Q: The target is the bacterial CRISPR-associated protein Csx3, with this sequence: MNSYKVTLGQEEDGSSLLKLAFGEPASNGEIVVDAVTAIHALDLKGGRLIRINGPASLPVAVAISHEVGHKYGVVAVWDPKIGKYVVAISHDPDLRIGDLID

The starting antibody Fv, numbered sequentially along each chain, is: VH: QVQLQESGPGLVKPSETLSLTCTVSGGSISSSSDYWGWIRQPPGKGLEWIGSIYSNGNTSYNPSLKSRVTISVDTSKNQFSLKMNSMTAADTAVYYCARKEWVRDDSRGRVFYSVFQYWGQGTLVTVSS VL: QSALTQPPSVSGAPGQRVAISCTGSSANSGAISSVHWYQQLPRTAPKLLIYGGDIRPSGVPDRFSGSQSGTSASLVITGLQPEDEADYFCQSTDSFLSALVFGTGTKVTVL

Predicted structure:
């Protein structure tokens, strides 16, 4: 049963890309569990920057952020209205929360 | 000031493997938050991105070349390298190494762009039998 | 296969205006993000000229300007000078291929 899909790609600059998508219809509680399970299966190695792009409810976004936030120096999330990634988490002194990344 | 210099053979026989090294000076690959790339240019033609590498060994490759390209980094020598298998005459080009760095525009809310700011001088590689 | 199409050449007399287009393929849907421009003088490495569609780095003359809308971008040179004779390349990313793409290149000739 797969209500939520998380796949790991790589951007041309070598940063990680999490691609998010809804799967089969399910309750938000089930979707959050499936999202965490999918992230654990990726065995993320960490790095300087991870980009996140795709649809997520607030509970899913919080769960994903918890799973990646300590493994990457910067976590940036796609904002389709701006057309940029917004820095949501930063351990990097040069990149601030709210900074935009192309 | 960061400087990049390509080194390696200028002549490669068909079907053989190209091996190039980029030596970085005036900065450190291991302490950099940037990406290090290889770009080529056939004589009289345009630029083609080959791939890039981060200091931890993470790579990104041009999908059209990925099957025969390997990029590696040696942080102890402050170098990164290109290996390209199965060379043909179509691979004759000037090969550049470059630093892909983040530049910041503050006029519209601190926006970061990844650009090739520093380039080596380029080295011509000819594939000829 | 990624494509950013540019005219092969443009020309103008000193003091004139030239424009170089850079057009992405719509076949890749969402393929063209911010466009950067590089100037390549004869027998030299490329040099960053414009980034983010319209931003001029320090040291680039204000006669160079860029714009971007949709899948197209443009580089404009006003007050054309003899030293502007060079090859010009646009560059963007293809997010579906996770690939960095250069345009086909434009030779600017100063008459």
């Amino acid at each position: 049963m797969n209500s939520y899909k998380v796949t790991l790609g790589q951007e041309e600059d070598g940063s990680s890309l999490l691609k998010l998508a809804f799967g089969e219809p399910a309750s938000n509680g089930e979707i959050v569990v499936d999202a965490v399970t999918a992230i654990h299966a990726l065995d993320l190695k960490g790095g300087r920057l991870i980009r996140i792009n795709g649809p997520a409810s607030l509970p899913v976004a919080v769960a994903i952020s918890h799973e990646v936030g300590h493994k990457y120096g910067v976590v940036a999330v796609w904002d389709p209205k701006i057309g940029k990634y917004v820095v949501a988490i930063s351990h990097d002194p040069d990149l601030r929360i709210g900074d935009l990344i192309d | 000031q960061v400087q990049l210099q390509e080194s390696g053979p200028g002549l490669v026989k068909p079907s053989e493997t190209l091996s190039l090294t980029c030596t970085v000076s005036g900065g450190s690959i291991s302490s950099s938050s940037d990406y290090w790339g290889w770009i080529r240019q056939p004589p009289g033609k345009g630029l083609e991105w080959i791939g890039s590498i981060y200091s931890n060994g993470n790579t990104s490759y041009n999908p059209s070349l990925k099957s025969r390209v390997t990029i590696s980094v040696d942080t102890s020598k402050n170098q990164f390298s290109l290996k390209m298998n199965s060379m043909t005459a179509a691979d004759t080009a000037v090969y550049y190494c470059a630093r892909k760095e983040w530049v910041r525009d503050d006029s519209r809310g601190r926006v970061f762009y990844s650009v090739f700011q520093y380039w080596g001088q380029g080295t011509l590689v000819t594939v000829s039998s | 296969q990624s494509a950013l199409t540019q005219p092969p050449s443009v020309s103008g007399a000193p003091g004139q205006r030239v424009a170089i287009s850079c057009t992405g393929s719509s076949a890749n849907s969402g393929a063209i993000s911010s466009v950067h421009w590089y100037q390549q003088l004869p027998r030299t490495a490329p040099k960053l000229l414009i980034y983010g569609g319209d931003i001029r780095p320090s040291g680039v003359p204000d006669r160079f300007s860029g714009s971007q809308s949709g899948t197209s971008a443009s580089l404009v040179i006003t007050g054309l000078q003899p030293e502007d004779e060079a090859d010009y390349f646009c560059q963007s990313t293809d997010s579906f291929l996770s690939a960095l793409v250069f345009g086909t290149g434009t030779k600017v000739t100063v008459l």

A: All structures and binding effects discussed here are computed predictions, not experimental measurements.

Q: The first variant changes VH Y to F at position 54 and F to Y at position 112. How does it compare with the start?

A: It is predicted to be neutral, so the start remains the baseline. Without its hydroxyl, VH 54 in CDR-H2 no longer rests steadily against target R48. In CDR-H3, VH Y112 still lies against target L95 and D99 and adds a hydrogen bond to the D94 backbone. The two effects may cancel, or both may be small.

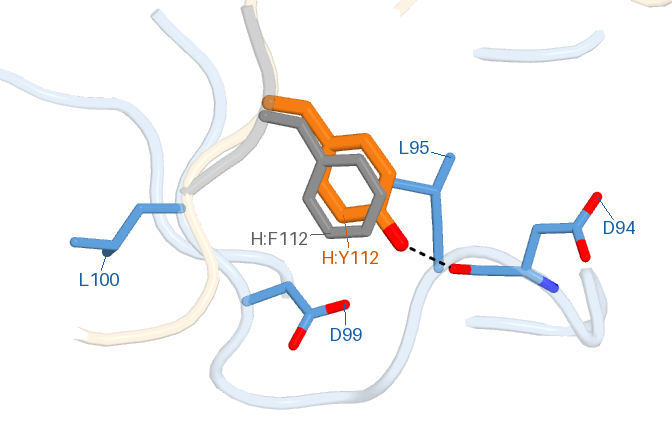
VH F to Y at position 112, with the old side chain in gray, the new one in orange, and target D94, L95, D99 and L100 in blue. In every panel, a dashed line is a polar contact in that particular model; the discussion ignores those that don't recur across predictions.

Q: What about Y to N at position 113 of VH?

A: The predicted effect is strongly negative. VH Y113 sits against target D102, and with asparagine no reliable binding arrangement emerges. The large ring may provide contact surface or support CDR-H3 in a way that a small amide cannot.

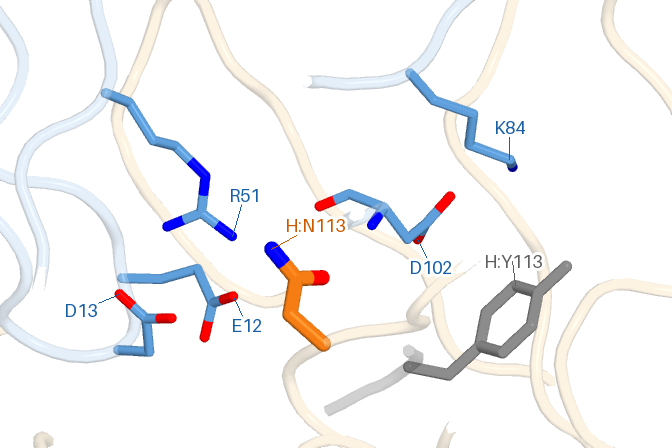
VH Y to N at position 113, overlaid on the baseline pose, with target K84 and D102.

Q: Suppose VH takes R to Y at position 110 and V to A at position 111.

A: That gives a large predicted loss. In the baseline, VH R110 forms a salt bridge with target D99 and hydrogen bonds to the backbones of D94 and L100, while VH V111 nestles against target K84 and L100. The variant has no dependable pose. Losing either the charge or the nonpolar bulk could be responsible.

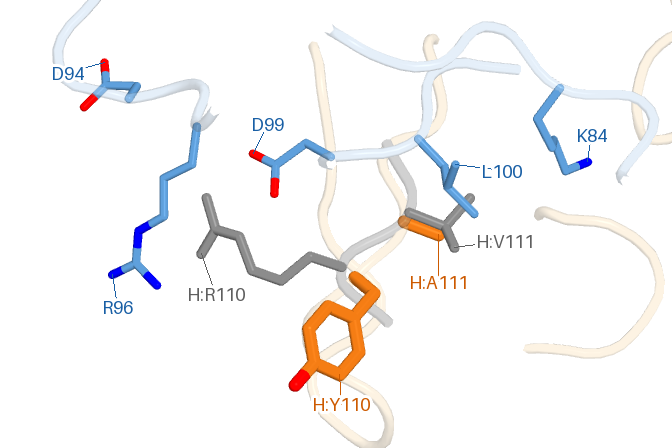
VH R to Y at position 110 and V to A at position 111, overlaid on the baseline pose, with target K84, D99 and L100.

Q: How does K to R at position 100 of VH fare?

A: It scores below the baseline. Both side chains form a salt bridge from CDR-H3 to target E12, so the contacts do not explain the drop.

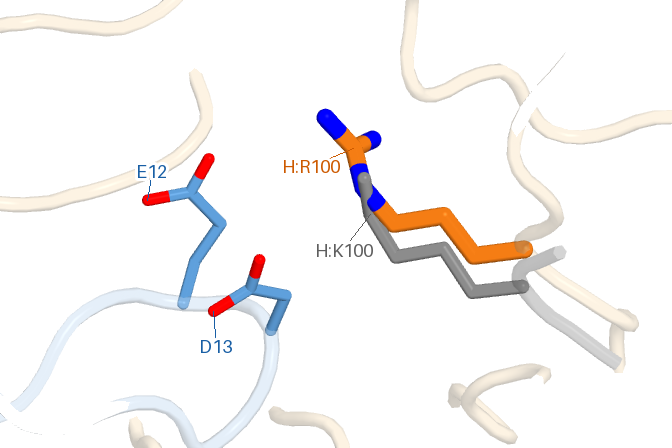
VH K to R at position 100, with target E12 and D13.

Q: Take VH S to R at position 33 and F to L at position 112, plus VL S to T at position 34.

A: No net change is predicted, and the baseline stays. In CDR-H1, VH R33 gives up serine's side-chain hydrogen bond to target R48 but reaches the acidic D92 and D94. VH L112 loses contact with target L95 and the backbone bond to D102, though VH R104 now pairs with target D99. In CDR-L1, VL T34 keeps the hydrogen bond to target D102 but drops the one to K84. These gains and losses seem to balance.

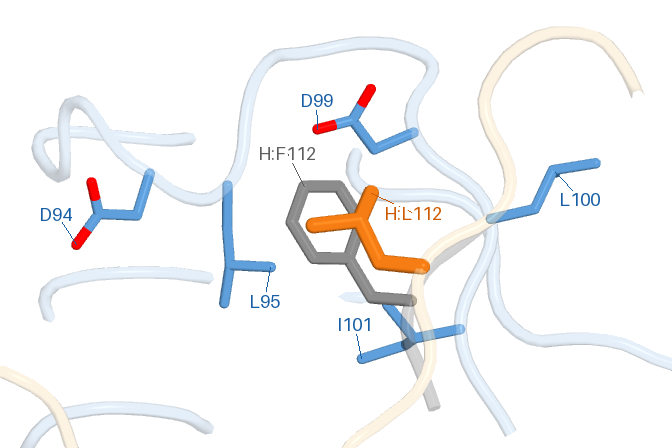
VH F to L at position 112, with target L95, D99 and L100.

Q: And VH V to A at position 111 by itself?

A: It is predicted to be strongly deleterious. Alanine still touches target L100 but no longer reaches K84, and contacts with target G14, R48 and L49 thin out elsewhere. Valine's branched side chain probably helps seat the loop. This substitution could account for the earlier loss when it was paired with VH Y110.

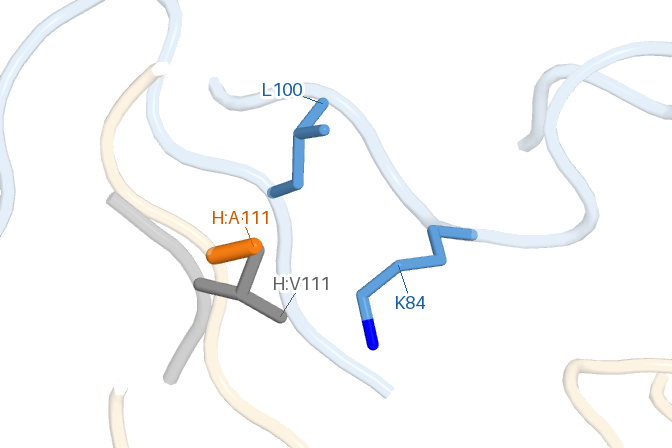
VH V to A at position 111, with target K84 and L100.

Q: What happens in VH with S to R at position 33, W to Y at position 102 and F to L at position 112?

A: The variant scores about level with the baseline and is not kept. VH R33 again bridges to target D92 and D94, but sits near the like charge of R48. In CDR-H3, VH Y102 keeps tryptophan's contacts with target L95 and I101, loses L49 and hydrogen bonds to R51. VH L112 again lets go of target L95.

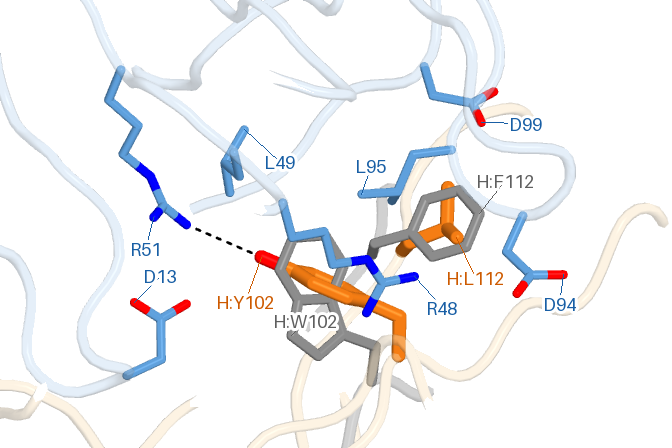
VH F to L at position 112 and W to Y at position 102, with target L49, R51, L95 and D99.

Q: What does VH W to Y at position 102 do alone?

A: The predicted effect is neutral, leaving the baseline unchanged. The ring leaves the hydrophobic patch of target L49, L95 and I101 to lie against R48 and hydrogen bond to D13. CDR-H2 also picks up contacts with target G46 and G47, which may help compensate.

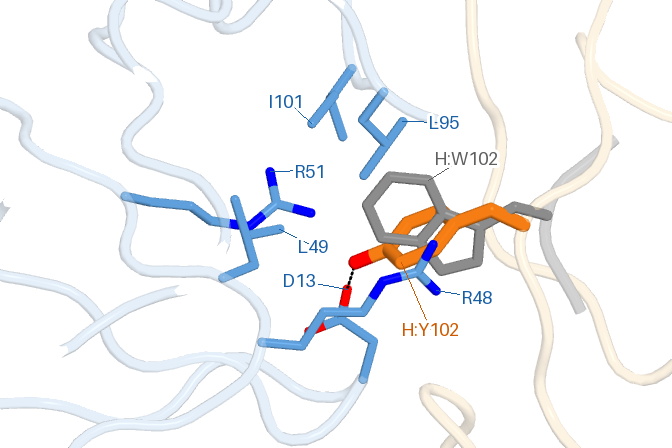
VH W to Y at position 102, with target D13, R48, L49, L95 and I101.

Q: Consider VH K to Q at position 100 with VL A to M at position 99.

A: This scores far below the baseline. Glutamine lacks the charge that VH K100 uses to pair with target E12, and methionine adds bulk in CDR-L3 where VL A99 only grazes that same glutamate. No convincing pose is found, and either a lost salt bridge or crowding could be the cause.

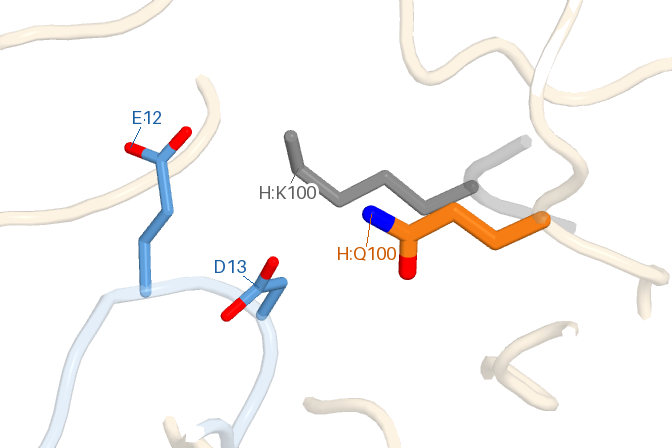
VH K to Q at position 100, with target E12 and D13.

Q: What about F to W at position 112 of VH?

A: A large loss is predicted. VH F112 fits against target L95 and D99 while its backbone bonds to L100 and D102. With tryptophan the placement becomes uncertain, perhaps because the double ring is too bulky to preserve that pairing.

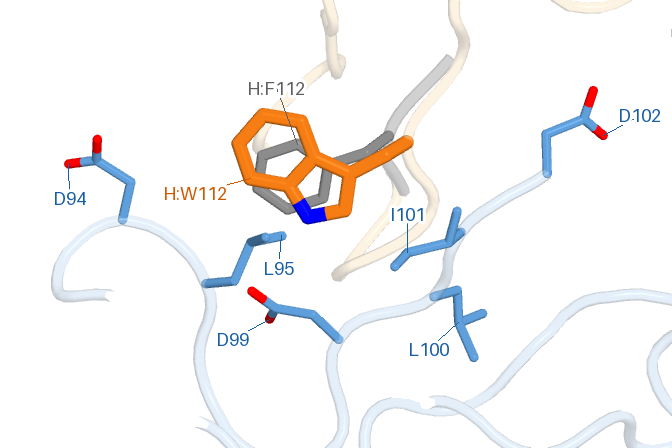
VH F to W at position 112, overlaid on the baseline pose, with target L95, D99, L100 and D102.

Q: How does VH W to Y at position 102 do with F to L at position 112?

A: The pair is predicted to be beneficial and becomes the baseline. VH Y102 covers target L95 and I101 but not L49. VH L112 keeps the contact with target D99 and the backbone bond to L100, while giving up L95 and D102. Meanwhile VH R104 gains a salt bridge to target D99, and VH S33 a hydrogen bond to target D94.

The smaller side chains may let the loop settle closer to these aspartates. Since VH Y102 alone is neutral, the gain appears to need the leucine, which is never tested alone. This pair with VH R33 added is only neutral, so that arginine seems to cost something in this setting.

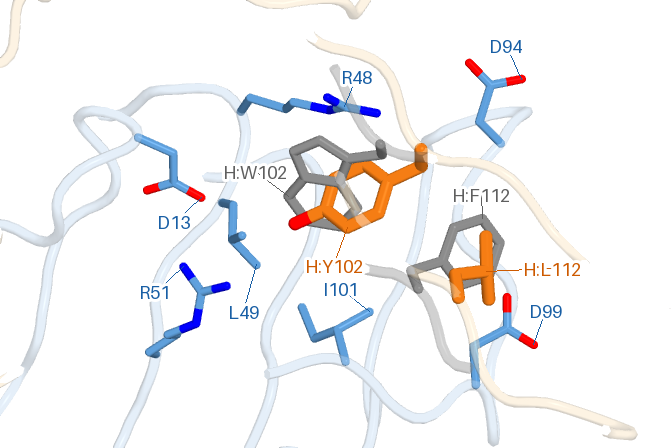
VH F to L at position 112 and W to Y at position 102, with target L49, D94, D99 and I101.

Q: On that baseline, what does VH S to L at position 114 do?

A: The predicted effect is positive, and the leucine is carried forward. The serine in CDR-H3 has no lasting target contact, and leucine merely brushes target D13. Elsewhere VH Y54 gains a hydrogen bond to target R48, while VH S60 and VL S33 ease away from target E12 and D102, respectively. The contacts offer no clear explanation, so the benefit may come through loop shape.

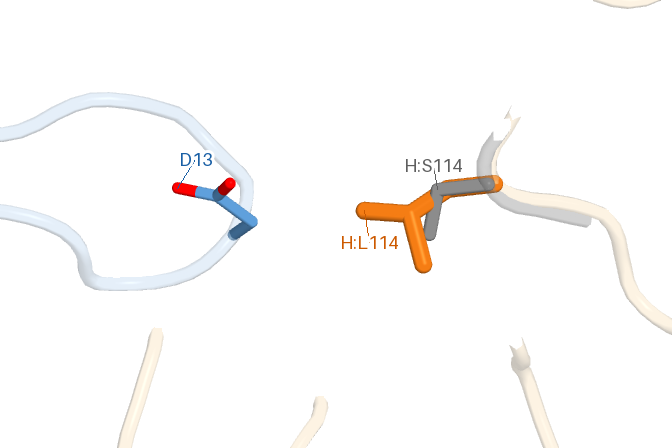
VH S to L at position 114, with target D13.

Q: Now take VH S to G at position 33, N to Y at position 58 and L to Y at position 112.

A: Together they are predicted to be highly deleterious, with no trustworthy pose. Glycine removes the hydroxyl that VH S33 offers target D94. Tyrosine replaces VH N58, which hydrogen bonds from CDR-H2 to the target G14 backbone, and a ring returns at VH 112 beside target D99. Tyrosine there is tolerated in the first variant, and the blame cannot be assigned to any one substitution.

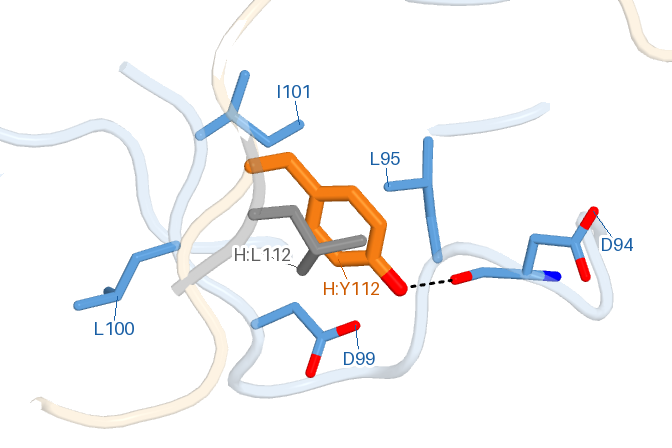
VH L to Y at position 112, with target L95, D99 and L100.

Q: What about VH S to Y at position 33 with Y to F at position 54?

A: The variant scores well below the baseline. VH Y33 lies against target R48, D92 and P93 but loses the hydrogen bond to D94. VH F54 still touches target R48 without hydrogen bonding to it, and VH N58 loses its bond to target G14. Trading polar bonds for ring contact may suit this charged surface poorly, though neither substitution is isolated.

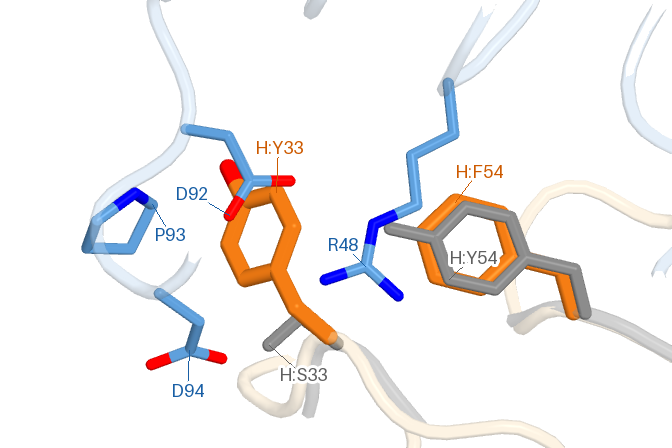
VH S to Y at position 33 and Y to F at position 54, with target R48, D92, P93 and D94.

Q: And VH S to R at position 33, D to Y at position 34 and K to R at position 100?

A: This is a predicted gain, and all three are kept. VH R33 turns serine's hydrogen bond with target D94 into a salt bridge and rests on P93. VH Y34 lightly touches target R48, where aspartate made no steady contact, and VH R100 retains the bridge to target E12. Target R48 gains a backbone bond from VH S32 but loses hydrogen bonds from VH Y35 and Y54.

Neither arginine shows a benefit in earlier variants, and VH R100 alone is a loss. The gain may therefore depend on VH Y34, on the combination or on the altered CDR-H3.

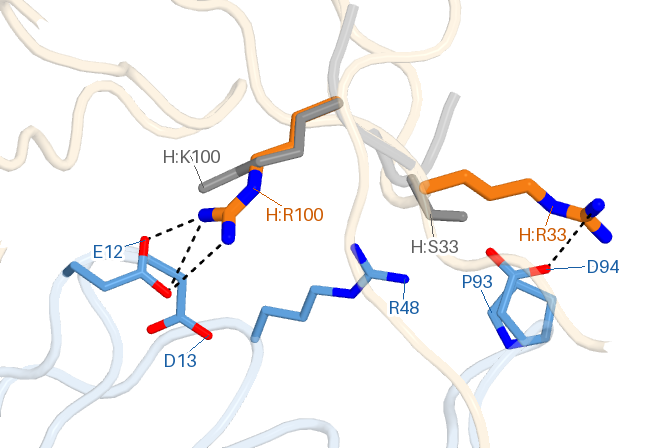
VH S to R at position 33 and K to R at position 100, with target E12, R48, P93 and D94.

Q: Which design is best overall?

A: That last one, with VH R33, Y34, R100, Y102, L112 and L114 and an unchanged VL. It scores far above the start, with a confidently predicted interface: VH: QVQLQESGPGLVKPSETLSLTCTVSGGSISSSRYYWGWIRQPPGKGLEWIGSIYSNGNTSYNPSLKSRVTISVDTSKNQFSLKMNSMTAADTAVYYCARREYVRDDSRGRVLYLVFQYWGQGTLVTVSS VL: QSALTQPPSVSGAPGQRVAISCTGSSANSGAISSVHWYQQLPRTAPKLLIYGGDIRPSGVPDRFSGSQSGTSASLVITGLQPEDEADYFCQSTDSFLSALVFGTGTKVTVL

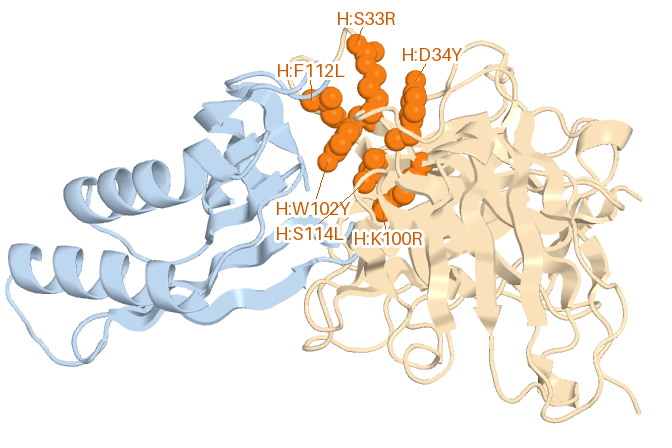
The final complex, with the target in pale blue, the binder in pale orange and side chains that differ from the start as orange spheres.

Q: What does this target want from a binder?

A: The predictions favor positive side chains facing its acidic residues: VH 100 at target E12, VH R104 at D99 and, in the final combination, VH R33 at D94. They favor CDR-H3 pairing its backbone with target L100, with valine at VH 111 against target K84 and L100. Leucine at VH 112 works well alongside tyrosine at VH 102, and leucine is preferred to serine at VH 114. Tyrosines at VH 35, 54 and 102 surround target R48, while hydrogen bonds from CDR-H2 and CDR-L3 hold target Q10, E12 and G14, and VL S34 holds target D102.

They argue against alanine at VH 111, tryptophan at VH 112 and asparagine at VH 113, even though VH Y113 has no steady target contact in the final design. Removing the charge at VH 100 or 110, or placing glycine or tyrosine at VH 33, also looks risky, although those substitutions appear only in combinations.